# Case study: an antibody Fv against an AF1514 family protein

The target was an AF1514 family protein from Bacteria, and the binder was an antibody Fv made of a heavy (VH) and a light (VL) variable domain. Every structure and every verdict on binding below was computed; none was measured in an experiment. Residues are numbered sequentially along each chain.

Target sequence: MQNILVSITGTELDFDSARGMAFSLAEKGNKDTSLVAWHDGIKQKHSPCCVRCELGGRPGWEVYGENHQGRLMIIFNDRQYVFIHT

Starting design: VH: QVQLVQSGAEVKKPGASVKVSCKASGYTFTDRNMHWVRQAPGQGLEWMGETNPKTGSTTYNEKFKGKATMTRDTSTSTAYMELSSLRSEDTAVYYCTIYTNLDDPKDYWGQGTLVTVSS VL: DIVMTQTPLSLSVTPGQPASISCRSSQSVQDIDGENFLEWYLQKPGQSPKLLIYKASERASGVPDRFSGSGSGTGFTLKISRVEAEDVGVYYCFQGFESPLTFGGGTKLEIK

Predicted structure:
């Protein structure tokens, strides 16, 4: 899975803006891209939870993305928001 | 055999705090998140949050953020949940639980800890 | 948050007769691979909850084949083909797809 690191400064980044940017980046390499997993580090929310994954100390949404067609992991502002796309 | 054993029932006054323990055995404690679920008397199940026991990182249901503090001690394979500023509506049975892998899905639940908050 | 709505609130069933419980989620609990993160639990009187069904339709180990689950996306059903006295309790649906994890309100099954 390829990582893309995005640093946004000068304005406050919100989840919906980050999601839109992640989709635009992912779409360049795959027009049929789909969001596999996400993490909102501000609100401490994520999907999918993968409660039955063997985690090895990693977040369930990250383990899920790696094992379910994740191609691109797009990381905003030191994991403030993370999106995993096909 | 996987087992989750919780601390005993507690009776508290409003404004106090309580710390419920959940001692795990029969599996590698750091491999699975510990979940906490509450059930008020005569009511349904409500997920409170989960702790990654390897890192100590916790995801809270927003409803319980600031009310509950979930911790663990890896040296004793024990998870804890502390409730602060207790009110009568915090009277409930509190469960700890884990989920197993998809190959043979099972769930293991503690026996529950009744916390009663009364004046 | 994904709201899980169960119907009916309670059932009174004659032994040997079928029972059906519905669960609807406010958002899809189906992943990119088409897997439904929907589970059914039974809480018998005085006991902790126990898993019955996972992935919407798969029986957990040791669960009798008279229990079956169906549905996809936002609509799910638990069926008991022939209710027995040991089936008494409260049934909960549960989504394990998105935090916060959420349970349905429960369906109490009684013997008539």
């Amino acid at each position: 899975m390829q990582n893309i690191l995005v640093s946004i400064t000068g304005t406050e980044l919100d989840f919906d803006s980050a999601r839109g940017m992640a989709f635009s980046l992912a779409e360049k390499g795959n027009k049929d891209t789909s969001l596999v997993a996400w993490h909102d580090g501000i609100k401490q929310k994520h999907s999918p939870c993968c409660v039955r994954c063997e985690l090895g100390g990693r977040p369930g949404w990250e383990v899920y993305g790696e094992n379910h067609q994740g191609r691109l992991m797009i990381i905003f502002n030191d994991r403030q928001y993370v999106f995993i796309h096909t | 055999q996987v087992q989750l054993v919780q601390s005993g029932a507690e009776v508290k006054k409003p404004g106090a705090s309580v710390k419920v323990s959940c001692k795990a055995s029969g599996y590698t404690f750091t491999d699975r998140n510990m979940h906490w679920v509450r059930q008020a008397p005569g009511q349904g199940l409500e997920w409170m949050g989960e702790t990654n026991p390897k890192t100590g990182s916790t995801t809270y249901n927003e409803k319980f953020k600031g009310k509950a503090t979930m911790t663990r001690d890896t040296s004793t394979s024990t998870a804890y949940m502390e409730l602060s500023s207790l009110r009568s509506e915090d009277t409930a049975v509190y469960y700890c639980t884990i989920y197993t892998n998809l190959d043979d899905p099972k769930d293991y639940w503690g026996q529950g800890t009744l916390v009663t908050v009364s004046s | 948050d994904i709201v899980m709505t169960q119907t009916p609130l309670s059932l009174s069933v004659t032994p040997g007769q079928p029972a059906s419980i519905s669960c609807r989620s406010s958002q899809s609990v189906q992943d990119i691979d088409g897997e439904n993160f929907l589970e059914w639990y039974l809480q018998k009187p005085g006991q902790s909850p126990k898993l019955l069904i996972y992935k919407a339709s798969e029986r957990a180990s040791g669960v009798p084949d008279r229990f079956s689950g169906s549905g996809s996306g936002t609509g799910f059903t638990l069926k008991i083909s022939r209710v027995e006295a040991e089936d008494v309790g409260v049934y909960y649906c549960f989504q394990g797809f998105e935090s916060p994890l959420t349970f349905g309100g429960g369906t109490k099954l009684e013997i008539k």

In its predicted pose, the starting design straddled a target surface built from strand residues 44 to 47 and the loop that follows, with Tyr64 on a nearby helix. VH gathered around the target's Arg52: Tyr99 packed on it and on Val51, while Thr100 and Lys106 reached it through backbone hydrogen bonds. VH Asp31 sat near the target's Glu54, an unfavorable pairing of like charges. VL covered the strand side. Its Ser99 paired with His46, Asp1 and Glu39 formed salt bridges with Lys45 and Arg52, and Asp31 and Phe37 met Tyr64. This design was the first reference.

1. The first variant carried VH T100V + N101E, both in CDR-H3. It was predicted to bind about as well as the reference, which stayed in place. Thr100 lost its backbone hydrogen bond to the target's Arg52 on becoming Val, and Asn101, which had only grazed Arg52, Cys53 and Glu54, made no steady contact as Glu. VH Leu102 also came away from Arg52. These losses would suggest a poorer result, so the contacts do not explain the tie.

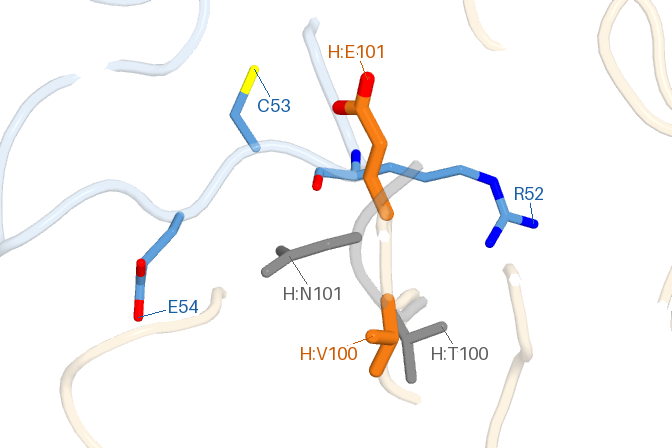
VH T100V + N101E beside target residues Arg52, Cys53 and Glu54, with the old side chains gray, the new ones orange and the target's residues blue. Each close-up shows one of several predicted models, with close polar atoms joined by dashes; the text goes by what most predictions agree on, which may be fewer bonds.

2. The next variant combined VH T100N with VL D31L, in CDR-L1. It was a poorer predicted binder, and the reference was kept. Asn100 merely grazed the target's Arg52, without the backbone hydrogen bond. VL Leu31 still packed on Tyr64 but could not replace Asp31's hydrogen bond to it, a plausible part of the deficit. VL Ile32 and Phe97 also lost their packing on Val36 and Pro48. The two substitutions were not separated.

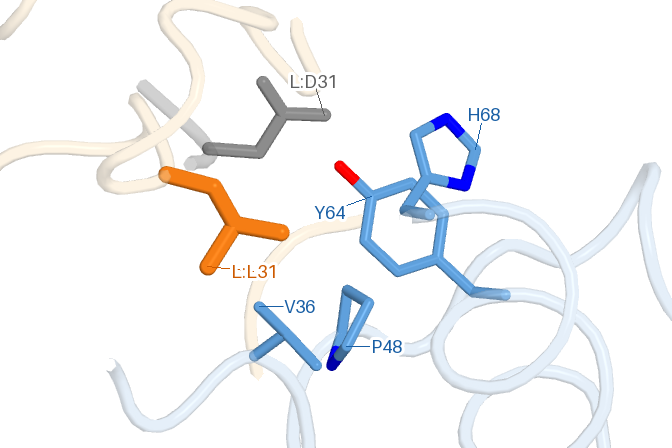
VL D31L near target residues Val36, Pro48, Tyr64 and His68.

3. VH T100V + K106F was then joined with VL D33N. The variant matched the reference in silico, and nothing was carried forward. Val100 and Phe106 both kept the backbone hydrogen bonds to the target's Arg52, as might be expected of contacts that do not use the side chain. In CDR-L1, Asp33 had bonded to Gln69, whereas Asn33 bonded to Tyr64, one polar contact exchanged for another.

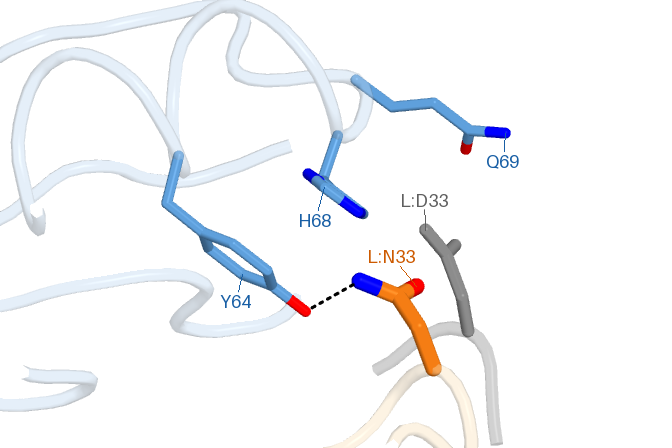
VL D33N near target residues Tyr64, His68 and Gln69.

4. VH D31F, in CDR-H1, was paired with VL I32V. No real change was predicted, so the reference stood. Phe31 removed the like charge facing the target's Glu54 but only skimmed Glu54, Leu55 and Gly56; relief from repulsion may have been offset by this weak contact. VL Val32 packed on Val36 just as Ile32 had.

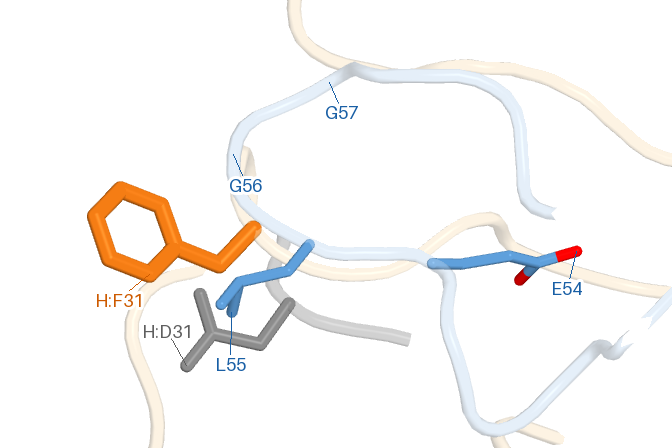
VH D31F near target residues Glu54, Leu55, Gly56 and Gly57.

5. VH K106Q came together with VL G96A, in CDR-L3. This variant outperformed the reference in silico and replaced it, so both substitutions were carried forward. Gln106 retained the backbone hydrogen bond to the target's Arg52. VL Gly96 had only brushed Cys49 and Cys50, while Ala96 packed on Val51, where its added methyl group probably helped. VL Ser99 also gained packing on His46, though Phe37 lost its contact with Tyr64. The pair was not tested apart.

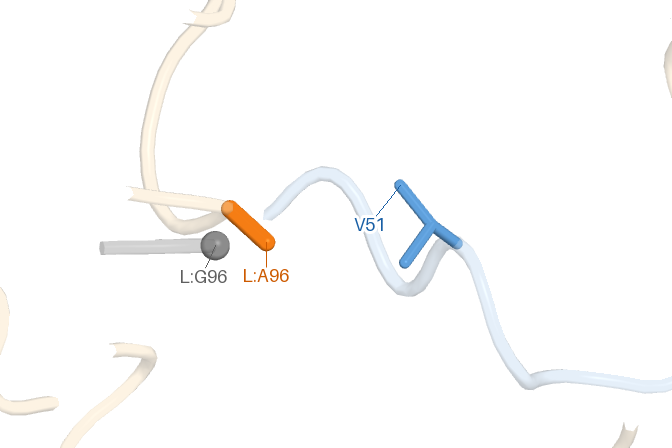
VL G96A near target residue Val51.

6. Three substitutions were made at once: VH K54Y, in CDR-H2, VH T100L and VL D33F. The variant was a far better predicted binder and became the reference with all three. The clearest new contact was at VL 33, where Asp had barely reached His68 and Phe packed on Val36, His68 and Gln69; a large aromatic side chain plausibly suits this patch. VH Tyr54 stayed packed on Gly56 and Gly57, as Lys54 had been, and Leu100 kept the backbone hydrogen bond to Arg52. How much each contributed is unknown.

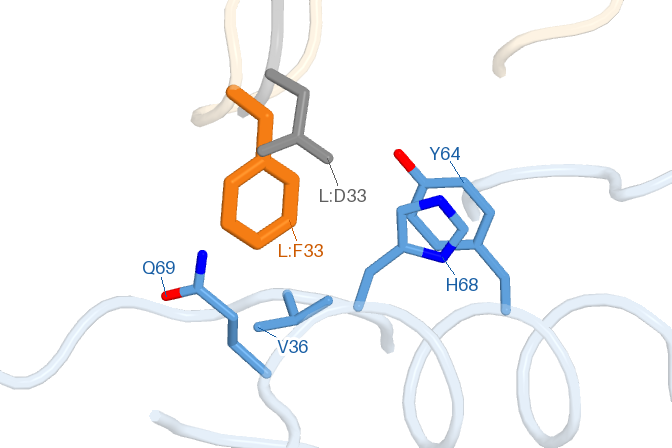
VL D33F near target residues Val36, Tyr64, His68 and Gln69.

7. VH D31L was combined with VL F37L, in CDR-L1. It proved a far poorer predicted binder and was dropped. VL Phe37 had packed on the target's Pro48 and Tyr64, but Leu37 only touched Pro48, probably because it lacks the aromatic ring. VH Asp31 had packed on Glu54 and paired through its backbone with Leu55; Leu31 paired with Gly56 instead. VH Arg32 and Asn33 gained contacts with Glu54, without rescuing the prediction.

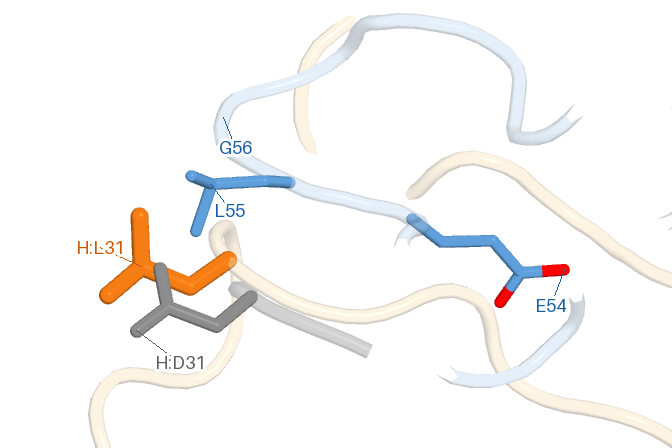
VH D31L near target residues Glu54, Leu55 and Gly56.

8. VH L100W was tried alone. It underperformed the reference in silico, and Leu100 was retained. The backbone hydrogen bond to the target's Arg52 survived, but VH Arg32 no longer packed on Glu54. Trp is much bulkier than Leu, and its size may have disturbed the neighboring loop.

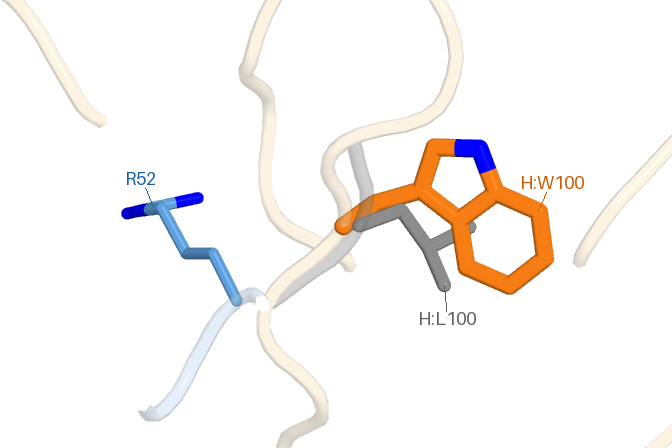
VH L100W near target residue Arg52.

9. The next variant changed three residues of CDR-L1: VL D31V + I32W + F37I. It was a poorer predicted binder, leaving the reference unchanged. Trp32 spread over the target's Ser34, Val36, Gln69 and Thr86, a wider contact than Ile32 had made. Against that, Val31 lost Asp31's hydrogen bond to Tyr64, Ile37 lost Phe37's packing there, and Phe33 shifted off Val36 and Gln69 onto Tyr64. The bulky Trp may have displaced Phe33, though the substitutions cannot be judged singly.

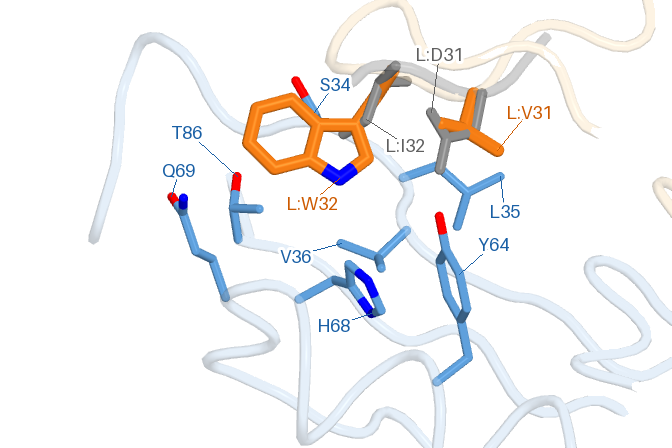
VL D31V + I32W near target residues Ser34, Leu35, Val36, Tyr64, His68, Gln69 and Thr86.

10. VH E50H, in CDR-H2, was another single substitution. The variant was predicted to bind less well, so Glu50 stayed. Glu50 had only grazed the target's His46, and His50 made no steady contact. Losing a negative charge near His46 and Lys45 may have cost something. CDR-H1 also shifted, with VH Arg32 and Asn33 forming hydrogen bonds to Glu54 that did not make up the difference.

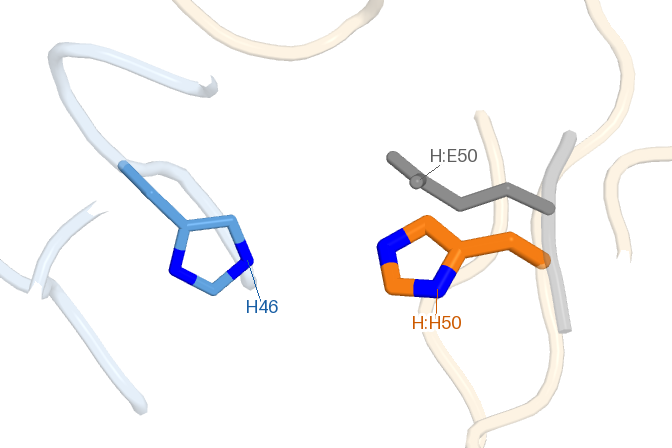
VH E50H near target residue His46.

11. VH N33Y, in CDR-H1, was also tested alone. It was a better predicted binder than the reference and took its place. Asn33 had scarcely met the target's Leu55. Tyr33 packed on that residue and its side chain formed a hydrogen bond to the backbone of Gly60, so both the ring and the hydroxyl appear useful. VH Asn52 also came to pack on Leu55.

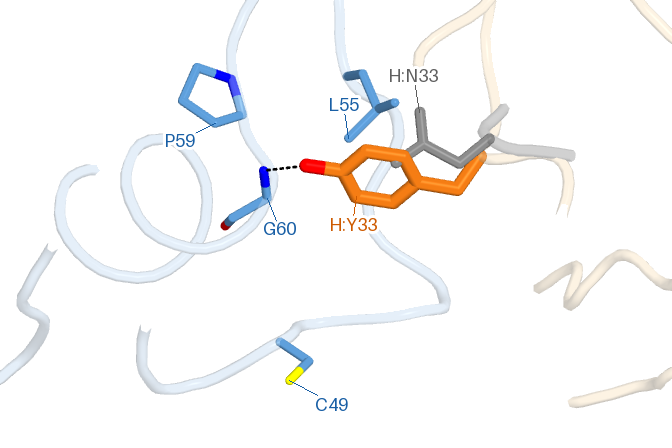
VH N33Y near target residues Cys49, Leu55, Pro59 and Gly60.

12. VH Y33F + S57G + Y99F followed. This variant underperformed in silico, and the reference was not altered. Phe33 lacks the hydroxyl, which accounts for the lost hydrogen bond to Gly60; it packed instead on the target's Glu54, Gly57, Arg58 and Pro59. Phe99 kept its packing on Val51 and Arg52, and position 57 had no steady contact before or after. The missing hydrogen bond is a likely factor, but not an isolated one.

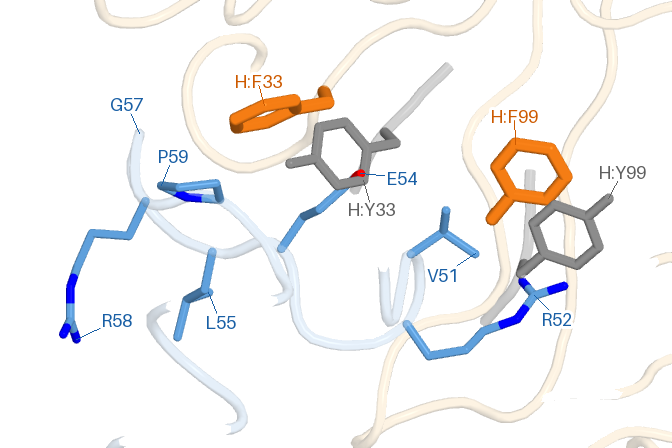
VH Y33F + Y99F near target residues Val51, Arg52, Glu54, Leu55, Gly57, Arg58 and Pro59.

13. VH Y33S + L100Y was combined with VL F97N, in CDR-L3. The variant was predicted to be far poorer, and the reference remained. Ser33 only grazed the target's Leu55 and lost the hydrogen bond to Gly60, in keeping with its small size. VH Tyr100 made no more than glancing contact with Val51 and Arg52. VL Asn97 kept the backbone hydrogen bond to Ser47. VH Arg32 and Pro105 also lost packing on Cys53 and Arg52.

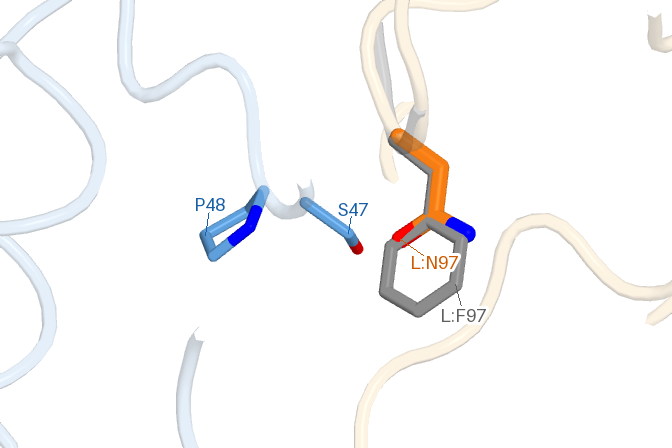
VL F97N near target residues Ser47 and Pro48.

14. VH Y54Q was paired with VL D31I. It was a much poorer predicted binder and was not adopted. Gln54 still packed on the target's Gly57 and added a side-chain hydrogen bond to its backbone, so that local contact does not explain the drop. VL Ile31 packed on Val36 and Tyr64 but lost Asp31's hydrogen bond to Tyr64, perhaps the more costly change.

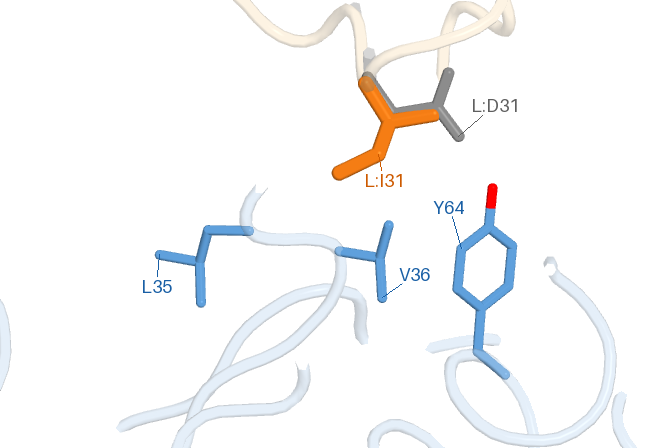
VL D31I near target residues Leu35, Val36 and Tyr64.

15. VH Y54F was joined with VL F33L + F97Y. The result was a poorer predicted binder, and the reference held. VH Phe54 packed on the target's Gly57 as Tyr54 had. VL Leu33 kept His68 and Gln69 but lost Val36, perhaps because it is smaller than Phe. VL Tyr97 gained packing on Pro48 and a backbone pairing with Cys49, yet these additions did not lift the variant.

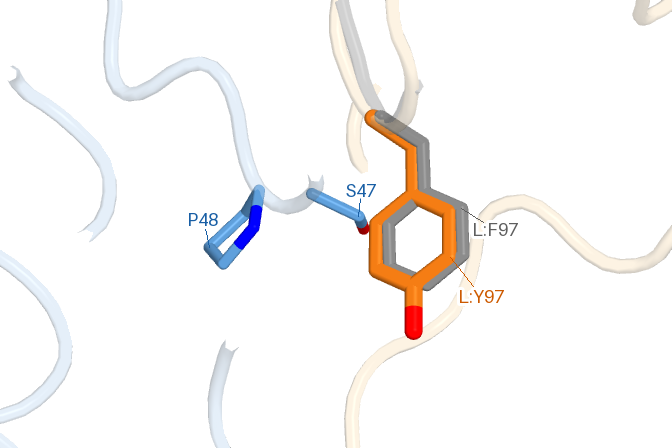
VL F97Y near target residues Ser47 and Pro48.

16. VH Q106K was combined with VL A96M. The variant was level with the reference, so neither substitution was kept. Lys106, like Gln106, only grazed the target's Arg52, and VL Met96 preserved both the packing on Val51 and the backbone pairing with Cys49. VH Tyr33, His35 and Asn52 picked up extra contacts with Gly60, Val51 and Arg58, but no gain was predicted. The longer side chain at VL 96 seems to have been tolerated without benefit.

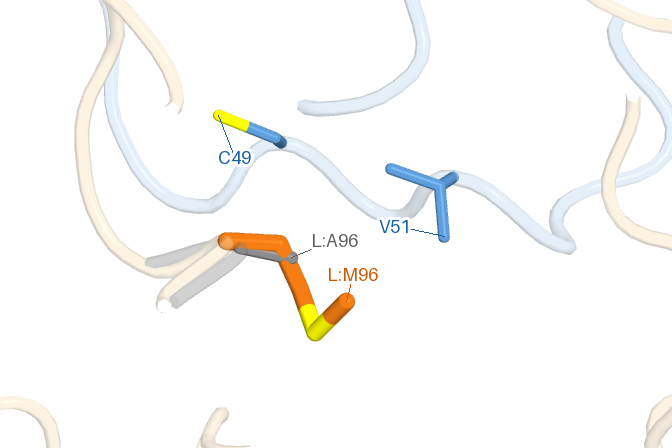
VL A96M near target residues Cys49 and Val51.

The best design overall was therefore the variant from paragraph 11. It differed from the start by VH N33Y + K54Y + T100L + K106Q and VL D33F + G96A, and was a far better predicted binder.

Final design: VH: QVQLVQSGAEVKKPGASVKVSCKASGYTFTDRYMHWVRQAPGQGLEWMGETNPYTGSTTYNEKFKGKATMTRDTSTSTAYMELSSLRSEDTAVYYCTIYLNLDDPQDYWGQGTLVTVSS VL: DIVMTQTPLSLSVTPGQPASISCRSSQSVQDIFGENFLEWYLQKPGQSPKLLIYKASERASGVPDRFSGSGSGTGFTLKISRVEAEDVGVYYCFQAFESPLTFGGGTKLEIK

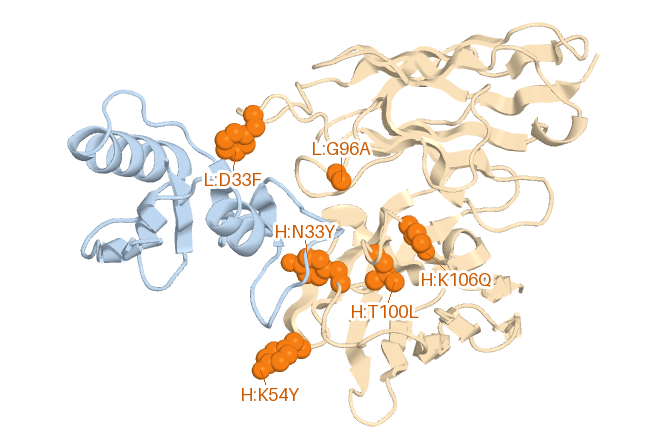
The whole final complex, with the target pale blue, the binder pale orange and the side chains that differ from the start shown as orange spheres.

What this target wants from a binder, as far as the predictions show, is an aromatic clasp on both sides of its central loop. The firmest lesson is at VH 33, where Tyr alone improved on Asn by meeting Leu55 and Gly60; Phe and Ser both appeared in poorer variants. At VL 33, the predictions favor Phe against Val36, His68 and Gln69. At VL 37, they favor keeping Phe on Pro48 and Tyr64. VL 31 is best left as Asp, a polar partner for Tyr64, since Leu, Val and Ile all featured in losing combinations. These VL lessons remain provisional because other substitutions came along each time.

VH 54 favors Tyr beside Gly57, again without isolated proof. VH 100 suits a modest side chain such as Leu, and Trp there was unfavorable by itself. VH 50 should stay Glu rather than His. VL 96 needs only something small like Ala, and VH 106 appears permissive. The predictions also favor retaining the contacts that persisted to the end: VH Tyr99 on Val51 and Arg52, VL Glu39 with Arg52, VL Asp1 with Lys45, and VL Ser99 with His46. Above all, they advise against trading an aromatic or hydrogen-bonding side chain for an aliphatic one where Tyr64 is the partner.